# Designing a nanobody against RaiA

The target is the ribosome-associated translation inhibitor RaiA from the Parcubacteria group. Its binding site is mostly helical, with adjoining strand and loop residues, and mixes charged side chains with hydrophobic ones.

Target sequence: MNITISAKDFDLTPSIKEYVEEKLGKLERFSKNILRIGVELDVDHSAHQGLIHRIEVWAYMPGKTLQAGLKAEHMREAIDLVYPKIERQIVDHERKTRDRQRGTRV

Starting nanobody (VHH), 114 residues: QVQLQESGGGLVQAGGSLRLSCAASGSLSNVEAMGWYRQAPGKQREFVAISSEYSITYAGSVKGRFTISRDNAKNTVYLQMNSLEPEDTAVYYCNVYKDDTVYWGQGTQVTVSA

Predicted starting complex, target first:
């Protein structure tokens, strides 16, 4: 699966990059129609204590882009927790696609 | 506003079992996921298991030994831990992901002796 990672105001270390790829690479088990995954990692510098780590994820599907994001105290936790959020959207999208393919009336 | 209370930790011999519970209270609409993390001394808090509406995910080191489950009527998540090893020794935290916010419990100590 093609995963593109960018960082803004966050030090993208090899270990974090590997963690993102390992966790989000498992999304293909829910759909073979994922064209690529885009990821943005950031830190909210306006929070002076307990820095807010932010992740944004885009799943590019034929004809639709699915998006989820969240903030957490630590970046690995943000990566962990965005997974069920984007998973929900992929599962819902695949269900709608199967309904259209079976000729389900709208 | 979510409050979380873990219970069920303790001391157990290697090969033994424990069941952790985490009761959630407060404003519980739109809970997207509930899960377990753990923190061993001197290490960062690490992922153990997460249960969402559509799937359950485990850390590789616990897969096949640990089972997460939920009782939605009681707003409680459980972690059944079997075949415990000394490396499982940690403070176990439950969490709840709701409205783009992660809520954490206070933790419960699990100690596995050789």
């Amino acid at each position: 699966m093609n995963i593109t990672i960018s960082a803004k105001d966050f030090d993208l270390t090899p270990s974090i990059k590997e963690y993102v790829e390992e966790k989000l690479g498992k999304l293909e088990r829910f759909s073979k129609n994922i064209l690529r995954i885009g990821v943005e990692l950031d830190v909210d510098h306006s929070a002076h204590q307990g820095l807010i780590h932010r992740i944004e994820v885009w799943a590019y599907m034929p004809g639709k882009t699915l998006q989820a994001g969240l903030k957490a105290e630590h970046m690995r936790e943000a990566i962990d927790l965005v997974y069920p959020k984007i998973e929900r959207q992929i599962v819902d999208h695949e269900r709608k696609t199967r309904d259209r393919q079976r000729g389900t009336r709208v | 506003q979510v409050q979380l209370q873990e219970s069920g930790g303790g001391l157990v011999q290697a090969g033994g079992s424990l069941r952790l519970s985490c009761a959630a209270s407060g404003s519980l609409s739109n809970v997207e996921a509930m899960g377990w993390y753990r923190q061993a001394p001197g290490k960062q808090r690490e992922f153990v298991a997460i249960s969402s509406e559509y799937s359950i995910t485990y850390a590789g080191s616990v897969k096949g030994r640990f089972t997460i489950s939920r009782d939605n009527a009681k707003n409680t998540v459980y972690l059944q831990m079997n075949s415990l090893e000394p490396e499982d020794t940690a403070v176990y935290y439950c969490n709840v992901y709701k409205d783009d916010t992660v809520y954490w419990g206070q933790g419960t100590q699990v100690t596995v002796s050789a």

All structures and binding outcomes here are computed predictions, and none has been tested experimentally. Numbering runs sequentially along each chain and follows no antibody scheme.

In the starting model, binder framework residues Y37, R45, F47 and W104 together cover target E73, E77 and D80. CDR1 touches target P84, CDR2 reaches along the same helix to D92, and CDR3 lies against L70, L81 and K85. Each variant mutates the current lead, the best binder so far, and is compared with it.

## CDR2 and the helix around target R88

Y54K replaces a tyrosine that packs against target E87, R88 and V91 and hydrogen-bonds to D92. Should it be adopted, the target is predicted to be held far more weakly. No reliable pose emerges, but losing the ring and placing a positive charge near target R88 are plausible causes.

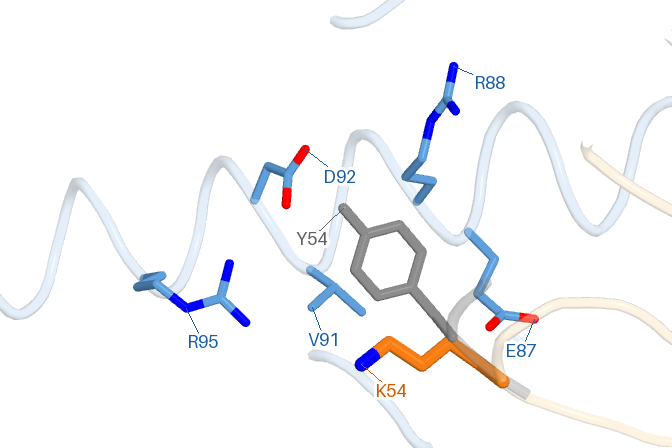
Y54K beside target E87, R88, V91 and D92, with the old side chain gray, the new one orange and target residues blue. These views use one predicted model apiece and draw its polar contacts as dashes; only those that persist from model to model count as bonds in the text.

Y54W exchanges the same tyrosine for a larger aromatic. Of the two, the current lead and this variant, the better predicted binder is the lead. The pose is again uncertain; perhaps the indole is too bulky here.

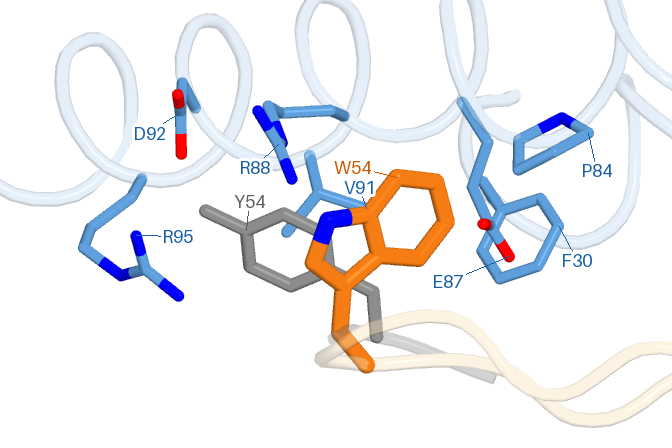
Y54W laid onto the earlier pose, near target F30, E87, R88 and V91.

## CDR3 and the surface around target L81

V102I adds one carbon to a valine resting on target L81. According to the structural model, it greatly increases binding and becomes the current lead. Isoleucine touches both A72 and L81 of the target, and binder I50 also gains contact with L81. The extra carbon probably fills spare hydrophobic space.

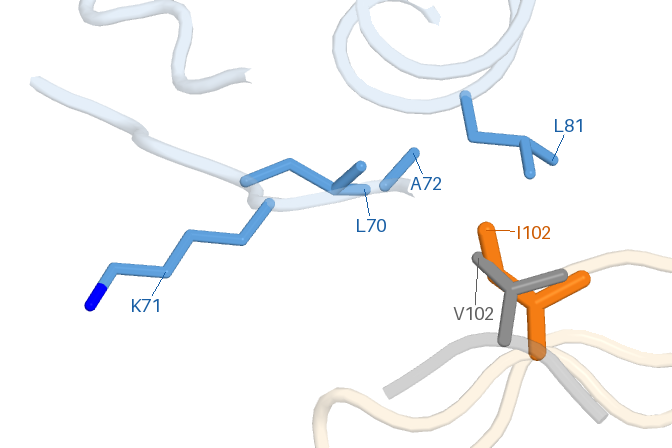
V102I with target L70, A72 and L81.

D100F removes an aspartate salt-bridged to target K85. Introduced into the current lead, it produces a large predicted loss in binding. The model cannot place this variant with confidence, but phenylalanine presumably makes a poor substitute for the lysine's polar partner.

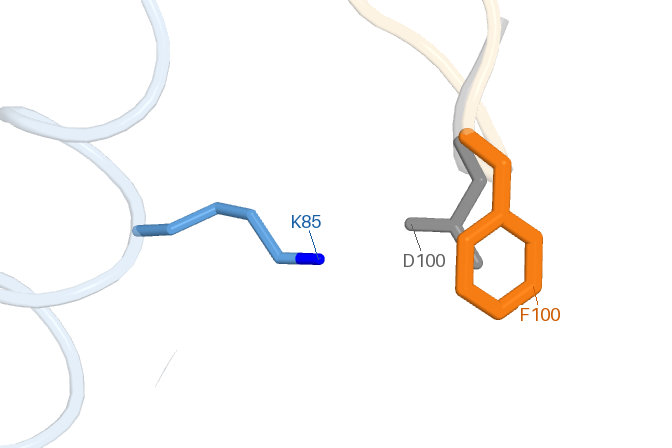
D100F laid onto the earlier pose, beside target K85.

Y97L replaces a ring that now sits against target L70 and L81. The predicted change in binding is an increase, and the mutation is kept. Leucine retains both contacts and packs against target K85, which also gains a salt bridge from binder E32. The smaller side chain may fit better and leave room for that pairing.

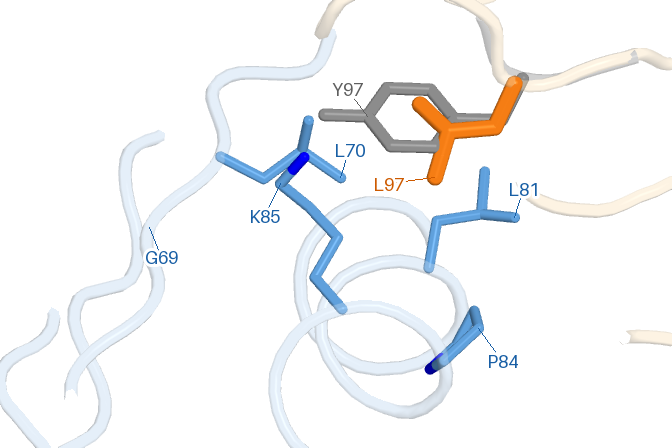
Y97L among target L70, L81, P84 and K85.

## CDR2 and its neighbours

T57F enlarges a threonine that only grazes target K23 and Y83. With it, the target is expected to be held about equally tightly, so the lead stays. The ring packs against target K26 and Y83, and other contacts appear, but binder Y54 loses target R88. The gains and the loss may cancel.

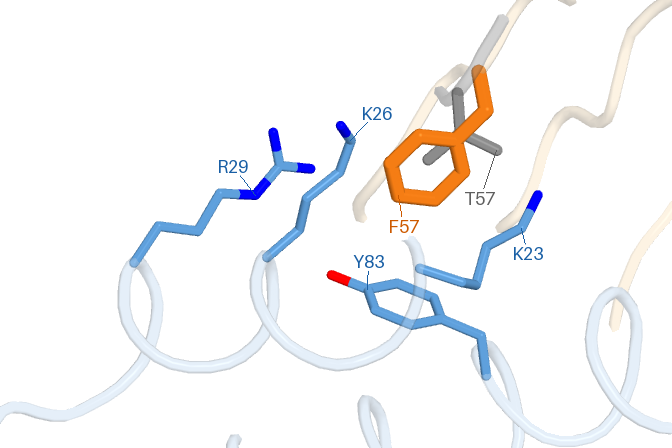
T57F near target K23, K26 and Y83.

E53D shortens a glutamate salt-bridged to target R88. Between the lead and this variant, neither is the clearly better predicted binder. Aspartate keeps the bridge, suggesting that either acid can reach.

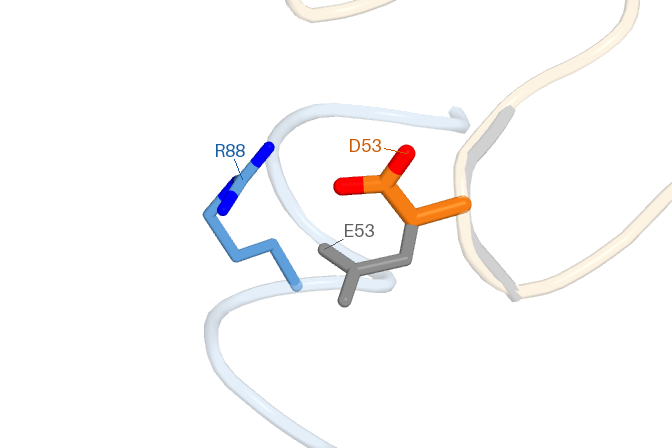
E53D facing target R88.

Y54R+Y58W+D100E changes the ring on target E87, R88 and V91, a tyrosine with no steady contact, and the acid on target K85. In the model, the combination decreases binding. Binder E100 keeps its bridge and W58 makes no lasting contact. Binder R54 pairs with target D92 but packs only against V91 and approaches the like-charged R95, while binder S52 loses its hydrogen bond to target E87. Arginine is a plausible cause, though it is not isolated.

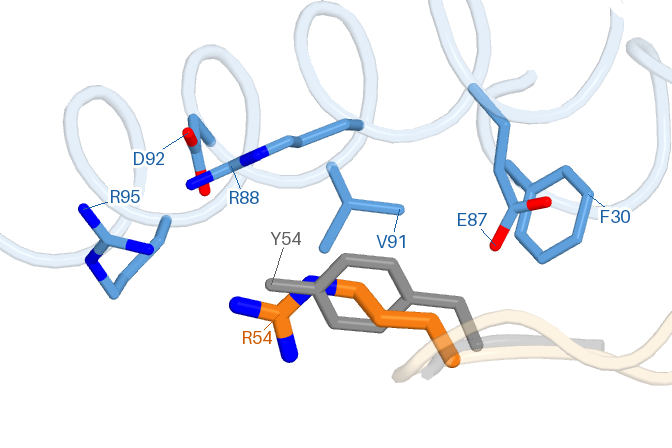
Y54R near target E87, R88, V91, D92 and R95.

E32D+S52T+Y54F alters the CDR1 acid paired with target K85, the serine bonded to target E87, and the same ring. Introduced into the lead, it produces no net predicted change and is set aside. Binder D32 switches to target R88, T52 keeps the hydrogen bond while packing against P84 and E87, and F54 adds target F30 to the ring's contacts. Each substitution largely preserves its chemistry, which may explain the tie.

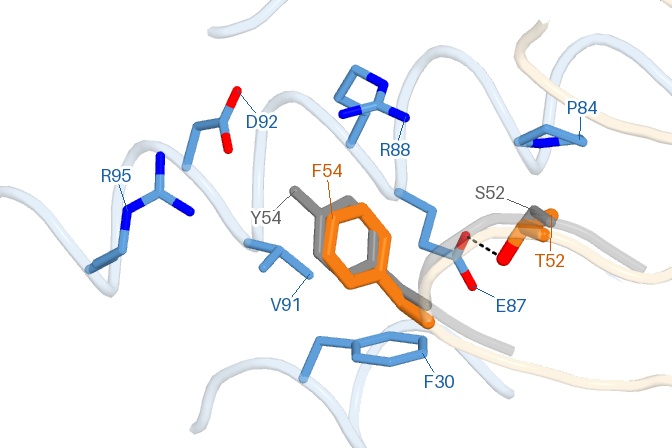
Y54F and S52T with target F30, P84, E87, R88 and V91.

M34V+S52T+T57D changes a methionine with no steady contact, the serine bonded to target E87, and the threonine grazing target K23 and Y83. The computed effect on binding is an increase, and all three mutations enter the lead. Binder D57 bridges to target K23 and K26, T52 holds E87 while packing against P84, and V34 stays out of contact. Binder I50 shifts from target D80 and L81 to P84. Charge pairing and closer packing could both help, but no single mutation can take the credit.

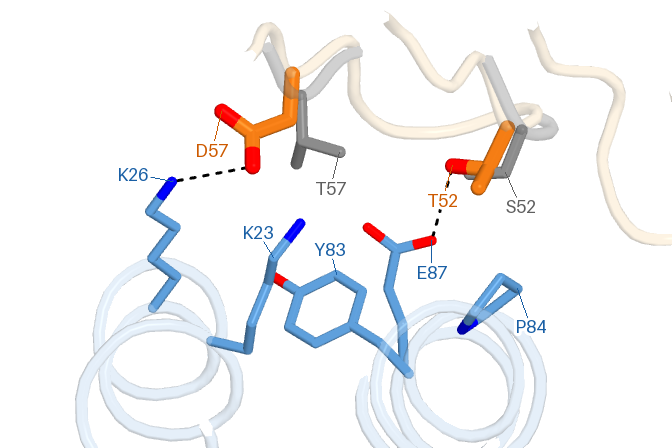
S52T and T57D with target K23, K26, P84 and E87.

E32L+I56K+K98L replaces the CDR1 acid on target K85 and two residues without steady contacts. If it is adopted, the predicted hold on the target stays about the same, so the lead is unchanged. Binder L32 only brushes target P84 and K85, K56 skims R29, and L98 makes no lasting contact. The lost bridge seems dispensable here, perhaps because binder D100 also pairs with that lysine.

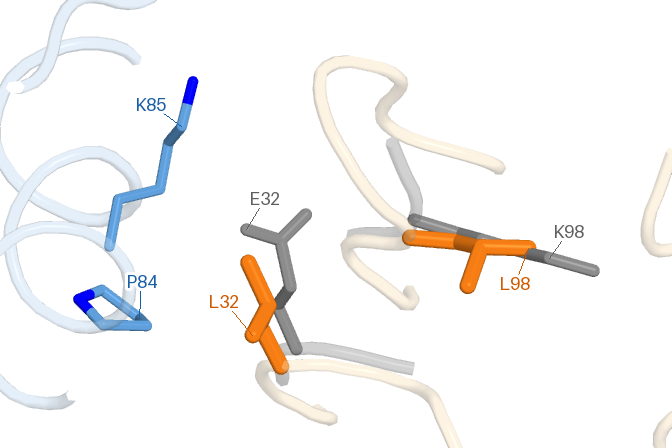
E32L and K98L with target P84 and K85.

## Loop contacts along the helix from target L81

L97I moves the branch point of a leucine that touches target L81, P84 and K85. Of the two designs, the lead is predicted to bind better. Isoleucine keeps only L81, although binder I102 gains target L70. Branching next to the backbone probably suits this space less well.

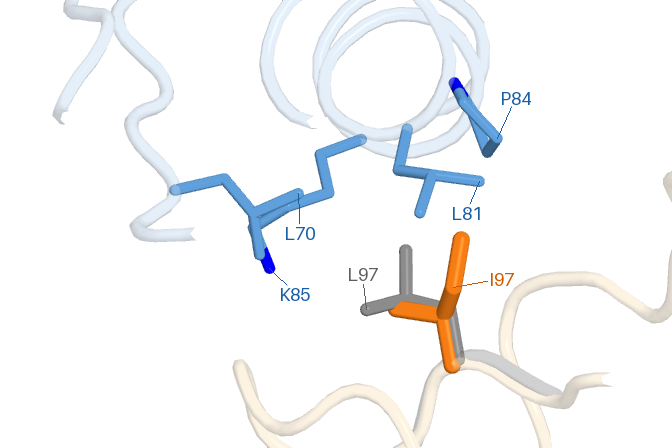
L97I among target L70, L81, P84 and K85.

Y54R+S55F+D100K replaces the ring now on target F30, E87, R88 and V91, a serine bonded to E87, and the acid on K85. The structural model indicates decreased binding. Binder R54 bridges to target E87 but loses F30 and R88, F55 packs against F30 and Y83, and K100 makes only glancing contacts. The new interactions apparently cannot repay the lost ring, hydrogen bond and acid, though their separate costs are unknown.

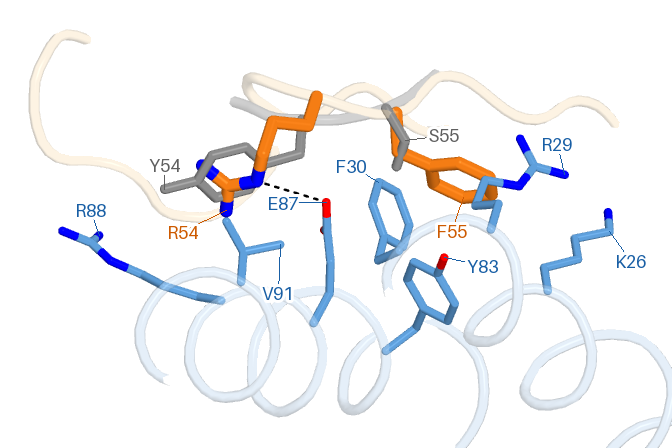
Y54R and S55F near target F30, Y83, E87 and V91.

Y54F alone removes the hydroxyl from that ring. Placed in the lead, it produces no net change in predicted binding and is not kept. Phenylalanine covers the same target residues, suggesting that the ring matters more than its hydroxyl.

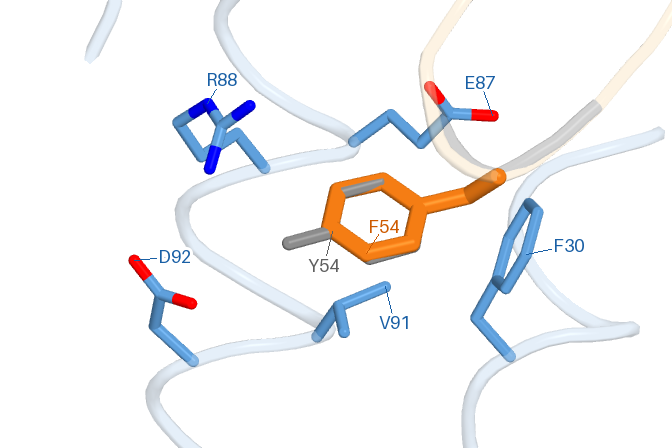
Y54F against target F30, E87, R88 and V91.

T52V+S55A+D100N removes two hydroxyls bonded to target E87 and neutralizes the acid on K85. The predicted change in binding is a decrease. Both bonds to E87 disappear, binder N100 offers K85 only a hydrogen bond, and binder Y54 loses target R88. Weaker polar pairing is the likely reason, but the share of each mutation is unresolved.

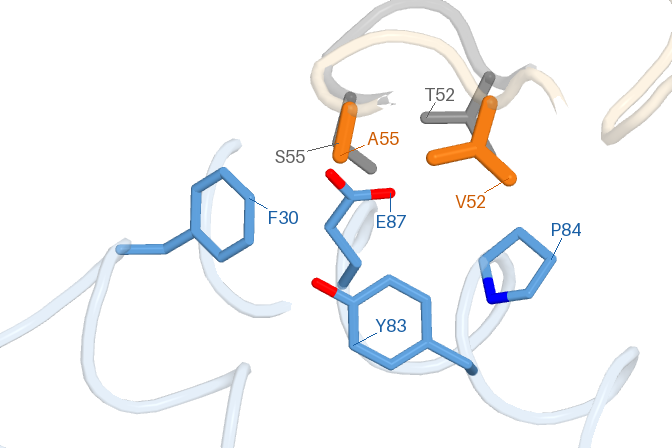
S55A and T52V near target F30, P84 and E87.

T52S+Y54R+S55R changes those same hydroxyl-bearing residues and the ring between them. Should it be adopted, the target is expected to be held more weakly. Binder S52 preserves its contacts. Both arginines find packing and hydrogen bonds, but binder R54 lies near target R95, and binder R55 near target K26 and R29. Repulsion probably contributes.

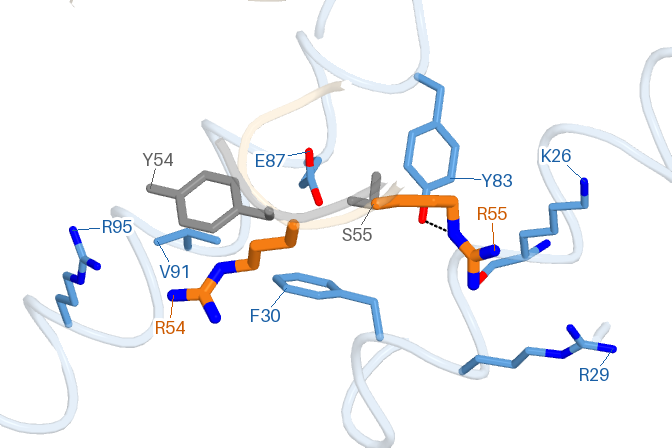
Y54R and S55R near target K26, R29, Y83, E87 and R95.

D57M replaces the aspartate bridged to target K23 and K26. Neither this variant nor the lead is predicted to be clearly better, so aspartate stays. Methionine packs against both lysines and target Y83, which may compensate for the lost charge pairs.

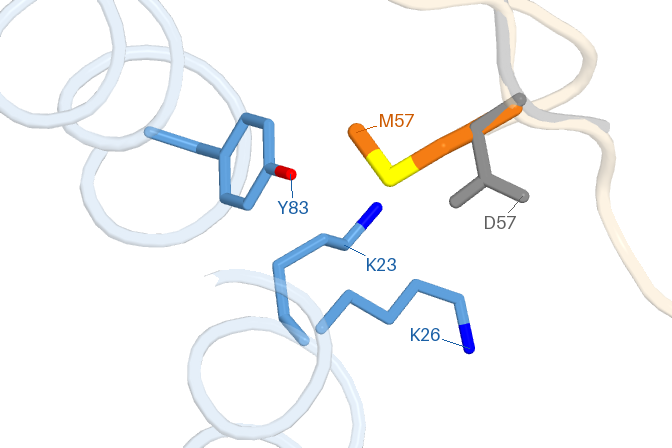
D57M with target K23, K26 and Y83.

## The whole interface

The best design carries M34V+S52T+T57D+Y97L+V102I. It is predicted to bind far better than the starting nanobody, with a confidently modelled interface.

Final sequence: QVQLQESGGGLVQAGGSLRLSCAASGSLSNVEAVGWYRQAPGKQREFVAISTEYSIDYAGSVKGRFTISRDNAKNTVYLQMNSLEPEDTAVYYCNVLKDDTIYWGQGTQVTVSA

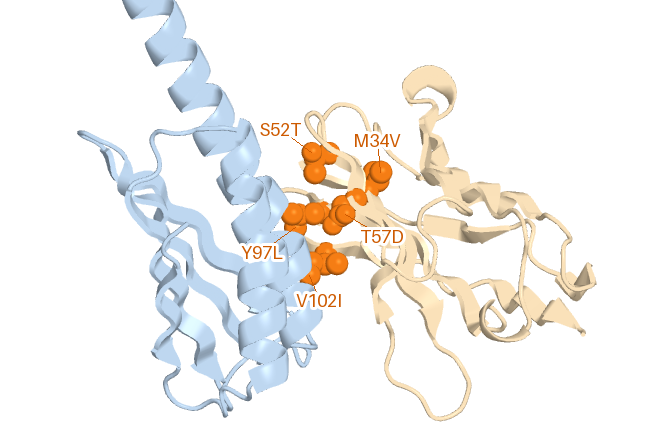
The final complex, with the target pale blue, the binder pale orange and the side chains that differ from the start as orange spheres.

## What RaiA wants from a binder

The predictions favor well-fitted aliphatic side chains around target L81: isoleucine at binder position 102 and leucine, rather than tyrosine or isoleucine, at 97. They favor tyrosine or phenylalanine at 54 and an acid at 100 facing target K85. Small hydroxyl-bearing residues at 52 and 55 appear to suit target E87, although that evidence comes from combined mutations.

Binder position 53 accepts either acid, and 57 accepts an acid or a hydrophobic side chain. The framework contacts with target E73, E77 and D80 persist but are never varied.

The predictions argue against tryptophan or lysine at binder position 54 and phenylalanine at 100. Less directly, they discourage positive charges at 54, 55 and 100, where the target already presents lysines and arginines.